Student: The target is a Weissella protein containing an RNA polymerase sigma-70 region 4 domain: MAISKIFYEYFSGRYSINLKLCDITLNRLNISDATASVYNELKELINRQSETIETTLKVFPKDNQDIITKSYGKDKLTADALAKMYNTTPNHINKVRQKFTQSYKKNGGDVTSHHDILAKLH

The starting design is a 94-residue minibinder: MEEAYRIYIEAYELQKRLKNATSAAALEEIEREADRLQQDIASLFIALRKAEEEDEDEDEDEEDNELWEKLVEIVDLIQEILKELEKKREEAED

Predicted complex (target, then binder):
């Protein structure tokens, strides 16, 4: 799963929705142990990715935290738009994004695909 | 989007039936219909995840966000139905 996609899922709020959808399915009357295991595995993955994102984000300067949040939030602001907002260059914005990606990897950020987990449902 | 709209309408109507339900038989029927809606929303979620997985560079758009917001509305409505069902079944057992 592309790391930029993981960041989008987290900062846009989709991961919160995904967790609720997992809970709805886990509450079904006759859910099999195999199906429950898959949805719990997905919840655990989302929580690990979210925790790593937050620990990675917290050590960045506050302006860079805002740049990252807006880069991957619902609006997906471009490097050009953010450069205007911060009176800087798009190259600087791109370097902040690259550093965040590198830091996520360095912190052991999980990149497992949700599709690979959900494929176990057949 | 049409499937999400259908699920939402059916959940809304099911909630209205639940408000007036008093018999164990009625509650059992509503519970079965709620479970079907949970299956429907789970199937929609899986389909959406599969479609998004194939294109990592696909620009997310306002239509995708609108669909995900509708899913939140459906989930919240189903959770309210399940909570009310549990409450009414406990009352019927005493």
């Amino acid at each position: 799963m592309a790391i930029s996609k993981i960041f989008y899922e987290y900062f846009s709020g989709r991961y919160s929705i995904n967790l609720k959808l997992c809970d709805i399915t886990l509450n079904r009357l006759n859910i099999s142990d195999a199906t429950a295991s898959v949805y719990n595995e997905l919840k655990e993955l989302i929580n690990r990715q979210s925790e790593t994102i937050e620990t990675t984000l917290k050590v960045f300067p506050k302006d860079n935290q805002d740049i990252i949040t807006k880069s991957y939030g619902k609006d997906k602001l471009t490097a050009d738009a953010l450069a205007k907002m911060y009176n800087t260059t798009p190259n600087h914005i791109n370097k902040v994004r690259q550093k965040f990606t590198q830091s996520y990897k360095k912190n052991g950020g999980d990149v497992t695909s949700h599709h690979d987990i959900l494929a176990k449902l057949h | 989007m049409e499937e999400a709209y259908r699920i939402y309408i059916e959940a809304y109507e099911l909630q209205k039936r639940l408000k007036n339900a008093t018999s164990a038989a009625a509650l059992e029927e509503i519970e079965r219909e709620a479970d079907r809606l949970q299956q429907d929303i789970a199937s929609l979620f899986i389909a959406l995840r599969k479609a998004e997985e194939e294109d990592e560079d696909e620009d997310e758009d306002e239509e995708d966000n609108e669909l995900w917001e509708k899913l939140v509305e459906i989930v919240d409505l189903i959770q309210e139905i399940l909570k009310e069902l549990e409450k009414k079944r406990e009352e019927a057992e005493d």

How does it sit?

Tutor: The binder's second and third helices cover a hydrophobic stretch around target I17, L21 and I24. At one end, binder D35 pairs with target R28. At the other, binder R49 and E52 meet target E9, K5 and R14. Every structure and outcome here is computed from interface models, not measured.

Student: What verdict would you give binder D35E, in the second helix?

Tutor: Unfavourable; predicted binding goes down. D35 forms a salt bridge with target R28, rests against target L29 and hydrogen-bonds to its backbone. Glutamate keeps the bridge but loses L29, so the extra methylene probably places the carboxylate less well.

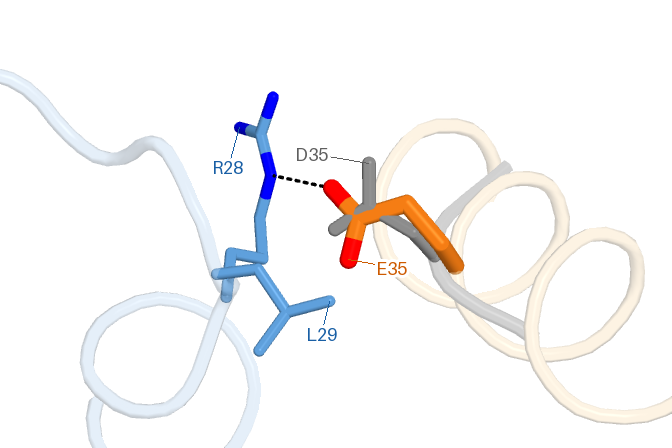
D35E beside target R28 and L29, with the old side chain gray, the new one orange and target residues blue. Dashes in these pictures mark polar contacts in a single prediction; the discussion ignores those that don't recur across predictions.

Student: Good or bad for binding: D59N, in the binder's acidic loop?

Tutor: Neither, as modelled. D59 has no lasting contact with the target, and asparagine only grazes target K76, so this charge seems to matter little.

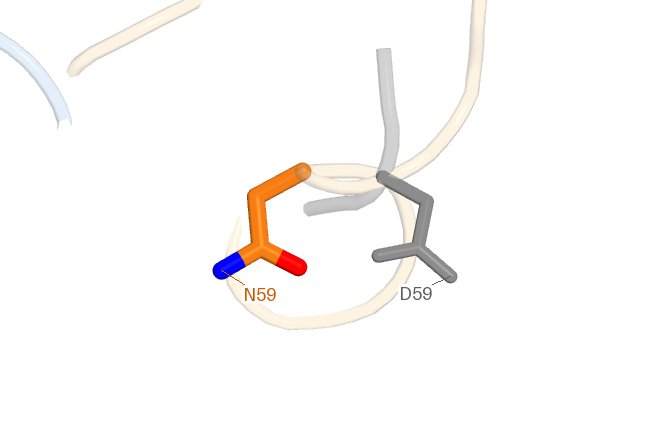
D59N, with no target residue near enough to draw.

Student: Characterise the effect of W68Y, in the binder's third helix.

Tutor: Neutral: predicted binding is essentially unaltered. Tryptophan lies against target R14, I17 and N18, and tyrosine still covers R14 and I17. The smaller ring appears sufficient.

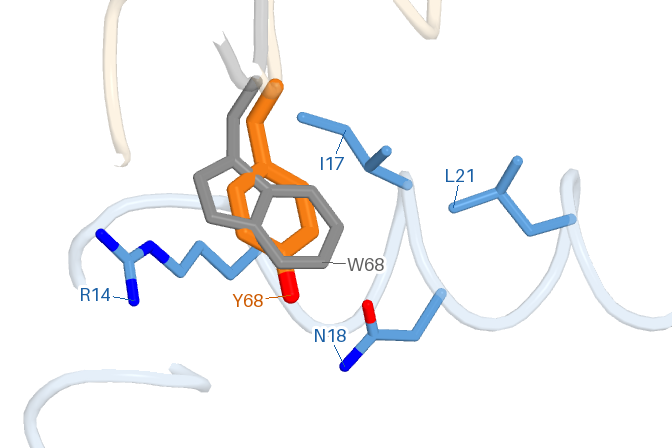
W68Y with target R14, I17, N18 and L21.

Student: Your verdict on L71F, in the same helix?

Tutor: Strongly favourable; predicted binding rises sharply. Leucine hardly reaches target L21, whereas phenylalanine packs against both L21 and I17. The larger ring probably fills a hydrophobic gap, outweighing polar contacts lost elsewhere. This variant becomes the parent.

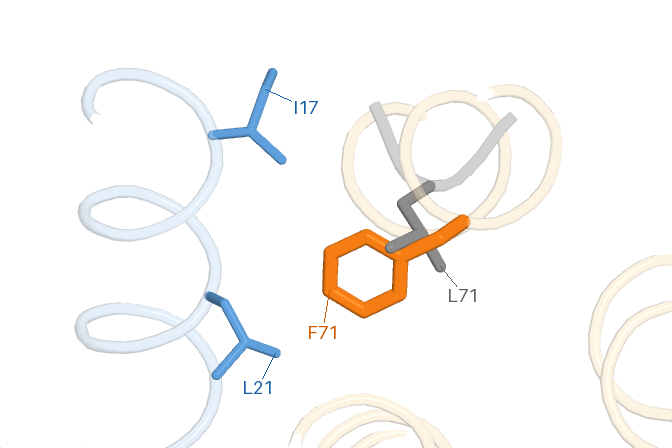
L71F with target I17 and L21.

Student: Is D35E good or bad on this parent?

Tutor: Bad, by a wide margin in the prediction. Glutamate keeps the hydrogen bond to the backbone of target L29, but leans on target R28 instead of L29. The shorter side chain again seems to fit better, though the contacts don't explain so large a drop.

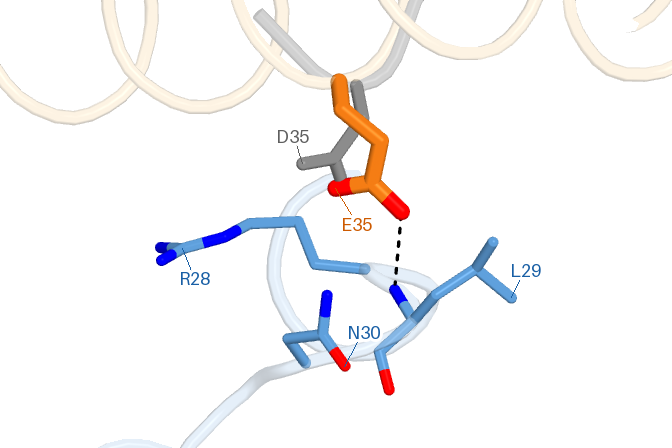
D35E with target R28, L29 and N30.

Student: How would you characterise E52G/V75L/Q79K, spanning both contact helices?

Tutor: Very unfavourable: modelled binding suffers greatly. Glycine gives up E52's salt bridge with target R14, although its backbone bonds to target K5. L75 adds target L21 to valine's contacts with K20 and I24. K79 loses glutamine's packing on target K20 and only brushes I24. Glycine may loosen the helix, and lysine may repel K20, but no substitution can be blamed individually.

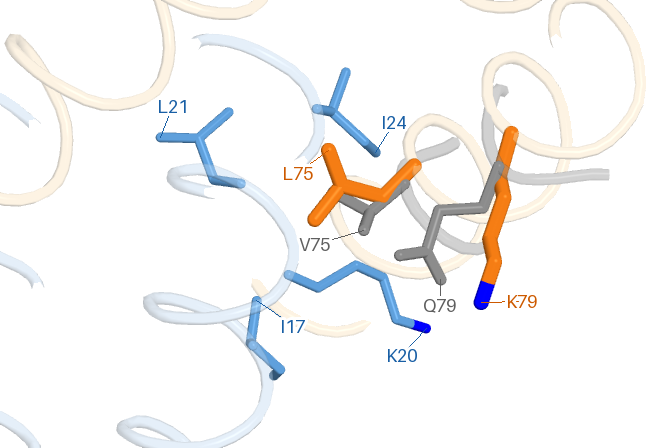
V75L and Q79K with target I17, K20, L21 and I24.

Student: What is the verdict on D76L, in the third helix?

Tutor: Favourable; predicted binding goes up. Aspartate's salt bridge with target K20 gives way to leucine packing against that lysine, and binder L82 gains contact with target I24. Lysine has a long hydrocarbon stem, and covering it may be worth more than an exposed ion pair. Leucine also suits a helix better. The parent now carries L71F/D76L.

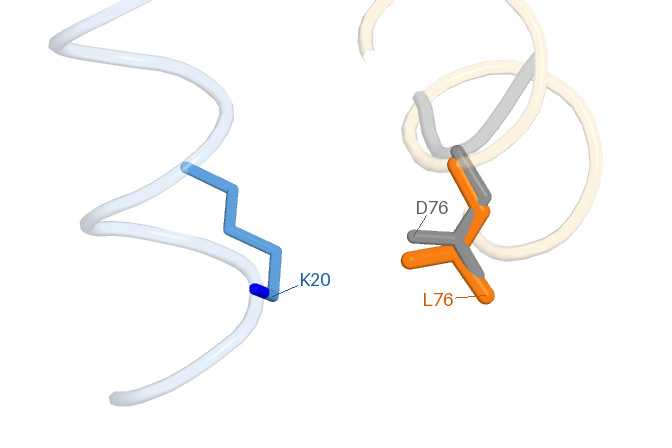
D76L with target K20.

Student: Good or bad: Q38K, in the second helix?

Tutor: Neither, by prediction. Both side chains lie against target I24 and R28. Lysine exchanges a hydrogen bond to the I24 backbone for bonding and packing with target N27, apparently an even trade.

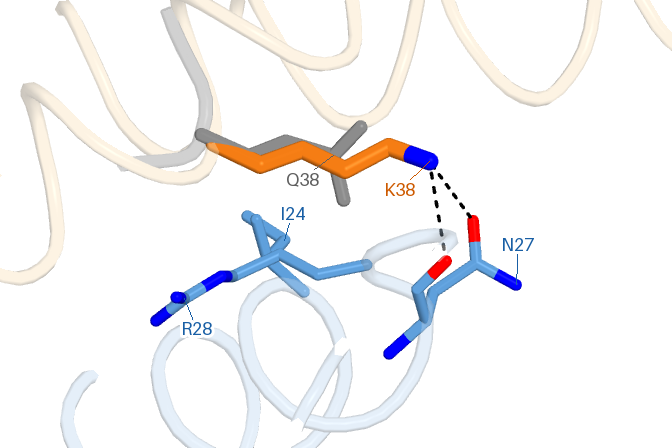
Q38K with target I24, N27 and R28.

Student: Characterise R49Q, further along that helix.

Tutor: Neutral: computed binding barely moves. Arginine forms a salt bridge with target E9 and hydrogen bonds with H114 and H115, while glutamine retains only the packing on target L118. New contacts from binder K50, E52 and E53 may compensate.

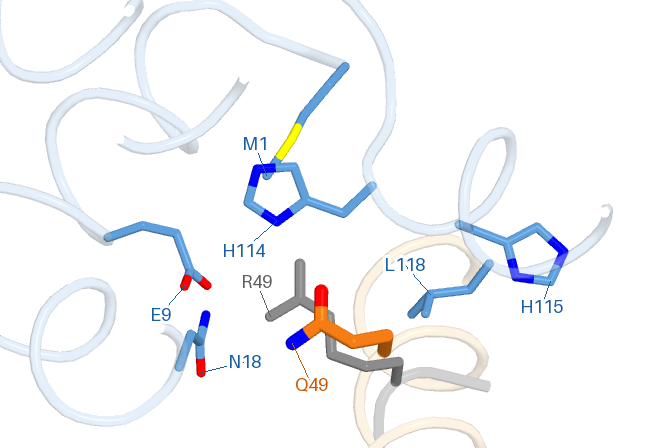
R49Q with target M1, E9, N18, H114, H115 and L118.

Student: What verdict would you give Q39V/R49Q/W68Y?

Tutor: Neutral; predicted binding is flat. V39 rests on target R28 as glutamine does, and Q49 again keeps only target L118. Y68 leaves target I17 but hydrogen-bonds to N18 and the R14 backbone. Gains and losses could be cancelling, and the parent stays.

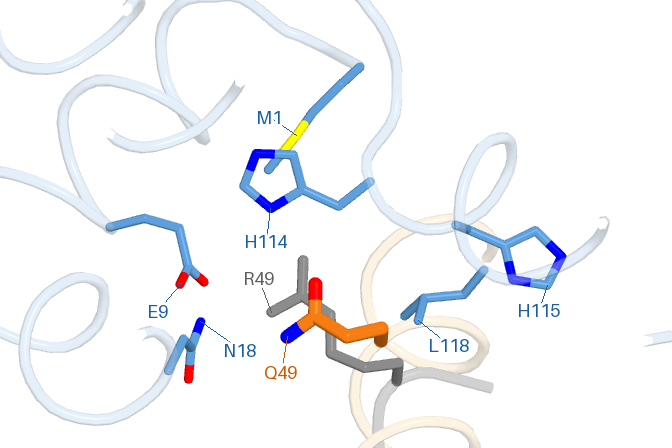
R49Q, within the combined variant, with target M1, E9, N18, H114, H115 and L118.

Student: Good or bad for binding: I41W, in the second helix?

Tutor: Very bad, as predicted. Isoleucine sits against target L21, but with tryptophan the complex has no reliable modelled arrangement, so there are no new contacts to read. The ring is plausibly too bulky for this spot.

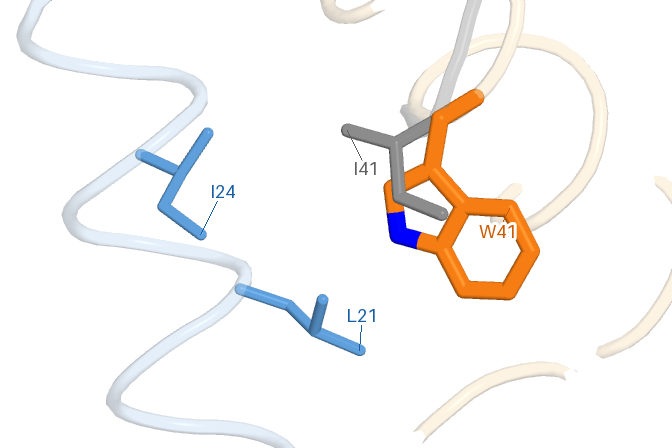
I41W with target L21 and I24.

Student: Characterise the effect of E52Y/E60D/W68Y.

Tutor: Favourable: predicted binding improves. E52 pairs with target R14 but sits near the like charge of target E9. Tyrosine removes that repulsion, lies against target K5, Y8 and E9, and hydrogen-bonds with K5. In the loop, D60 forms a salt bridge with target K76, where E60 has no steady partner. Y68 trades target I17 for hydrogen bonds to N18 and the R14 backbone. W68Y alone is neutral on the starting design, which hints at the other substitutions, but neither is isolated. All three enter the parent.

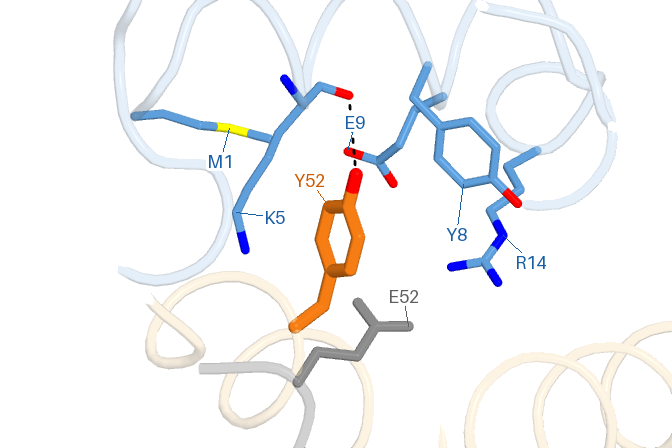
E52Y with target M1, K5, Y8, E9 and R14.

Student: Your verdict on D59N, now next to binder D60?

Tutor: Neutral; modelled binding stays level. Aspartate only skims target K76, and asparagine finds no stable contact. The position still looks peripheral.

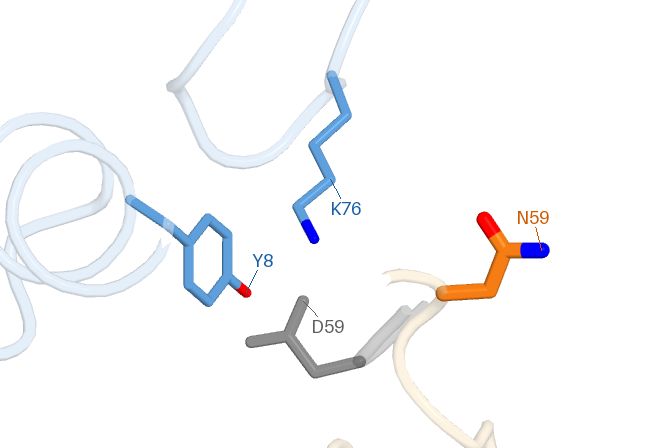
D59N with target Y8 and K76.

Student: Is R49Q good or bad with Y52 nearby?

Tutor: Neither, in the prediction. Glutamine loses the salt bridge with target E9 and the packing on H114 and H115, but hydrogen-bonds to E9 and N18 and stays on L118. A positive charge seems optional here.

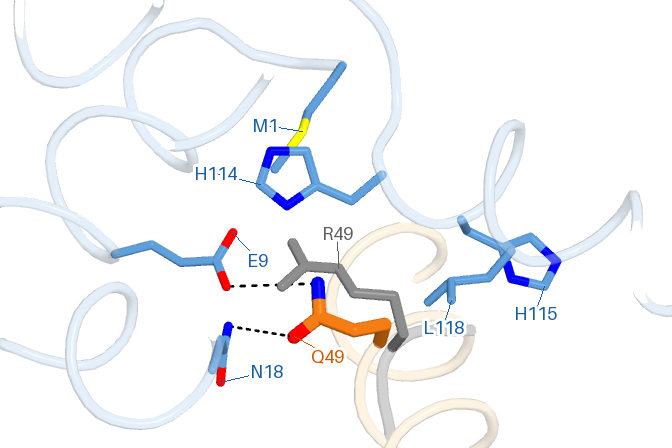
R49Q with target M1, E9, N18, H114, H115 and L118.

Student: How would you characterise I41V?

Tutor: Neutral: expected binding is about the same. Valine, one carbon smaller, still packs against target L21. Given the tryptophan result, this position appears to tolerate slight trimming but not much added bulk.

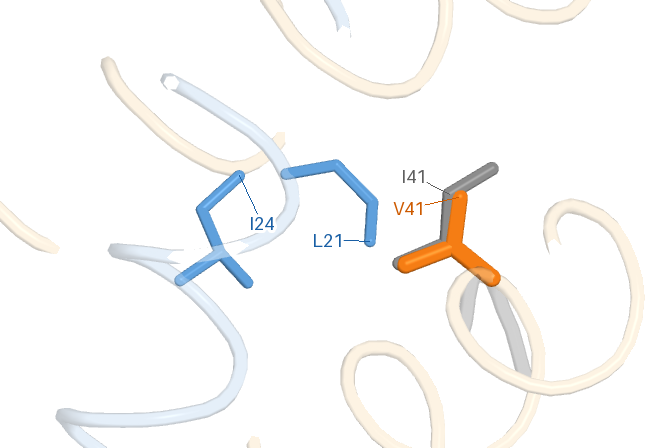
I41V with target L21 and I24.

Student: What verdict would you give F71L?

Tutor: Strongly unfavourable; predicted binding falls sharply. Restoring leucine loses target I17 and leaves only a glancing contact with L21. This mirrors L71F on a different parent, supporting the idea that the ring fills space leucine cannot.

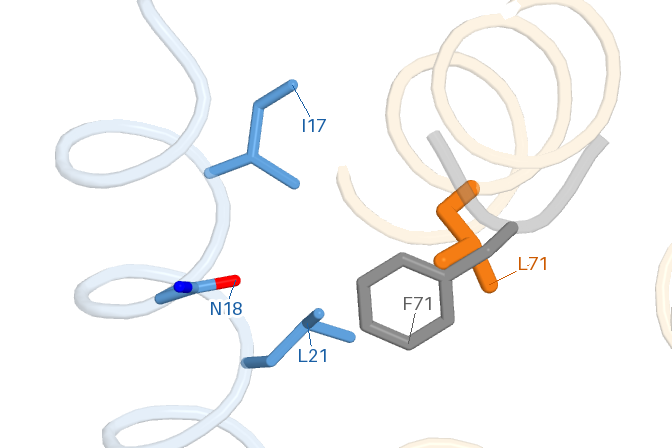
F71L with target I17, N18 and L21.

Student: Good or bad: N65W, near the start of the third helix?

Tutor: Bad, as modelled. Asparagine hydrogen-bonds to target Y8 and R14, while tryptophan merely brushes R14 and K74. Binder Y52 also loses target Y8, and binder D64 its salt bridge with R14. The bulky ring probably disrupts this polar cluster.

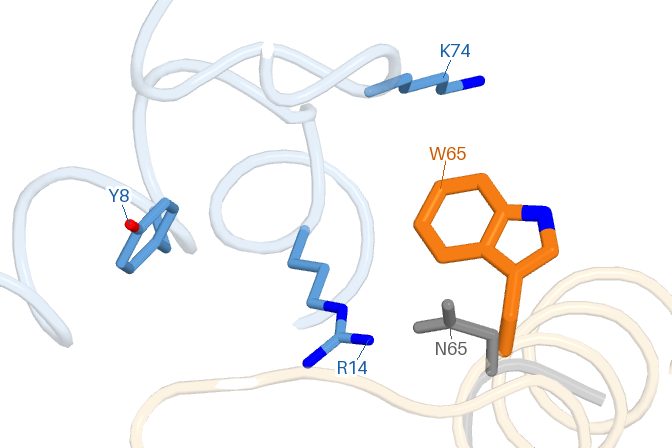
N65W with target Y8, R14 and K74.

Student: Which design is best overall?

Tutor: The one carrying E52Y/E60D/W68Y/L71F/D76L. It has a confidently modelled interface and is predicted to bind far better than the start.

Its sequence is: MEEAYRIYIEAYELQKRLKNATSAAALEEIEREADRLQQDIASLFIALRKAYEEDEDEDDDEEDNELYEKFVEIVLLIQEILKELEKKREEAED

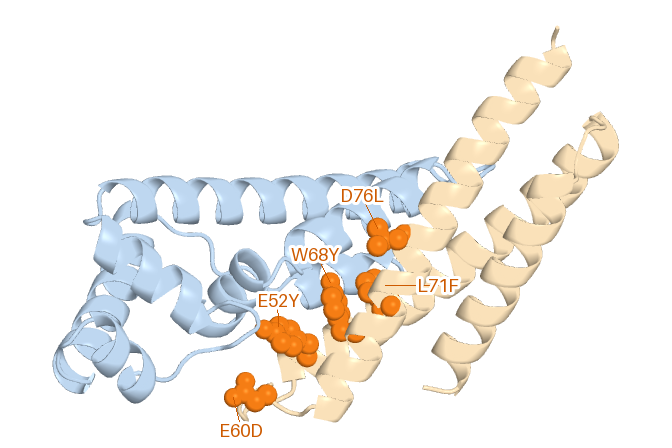
The whole final complex, with the target pale blue, the binder pale orange and side chains that differ from the start as orange spheres.

Student: So what does this target want from a binder?

Tutor: The predictions favour close hydrophobic cover of target I17, L21 and I24, most clearly by phenylalanine at binder 71. Binder F45, V72, V75 and I78 extend that surface. Binder 41 suits a compact aliphatic side chain, and binder 76 does better with leucine against target K20 than with aspartate.

Around the edges, they favour aspartate at binder 35, by target R28 and L29, and asparagine at binder 65, by target Y8 and R14. Binder Y52, D60 and Y68 are supported as a group, while binder 38, 49 and 59 tolerate the polar alternatives tried.

They argue against tryptophan at binder 41 or 65, glutamate at 35, leucine at 71 and the combination E52G/V75L/Q79K. Added bulk appears to help where there is space to fill, and a salt bridge is not always worth keeping.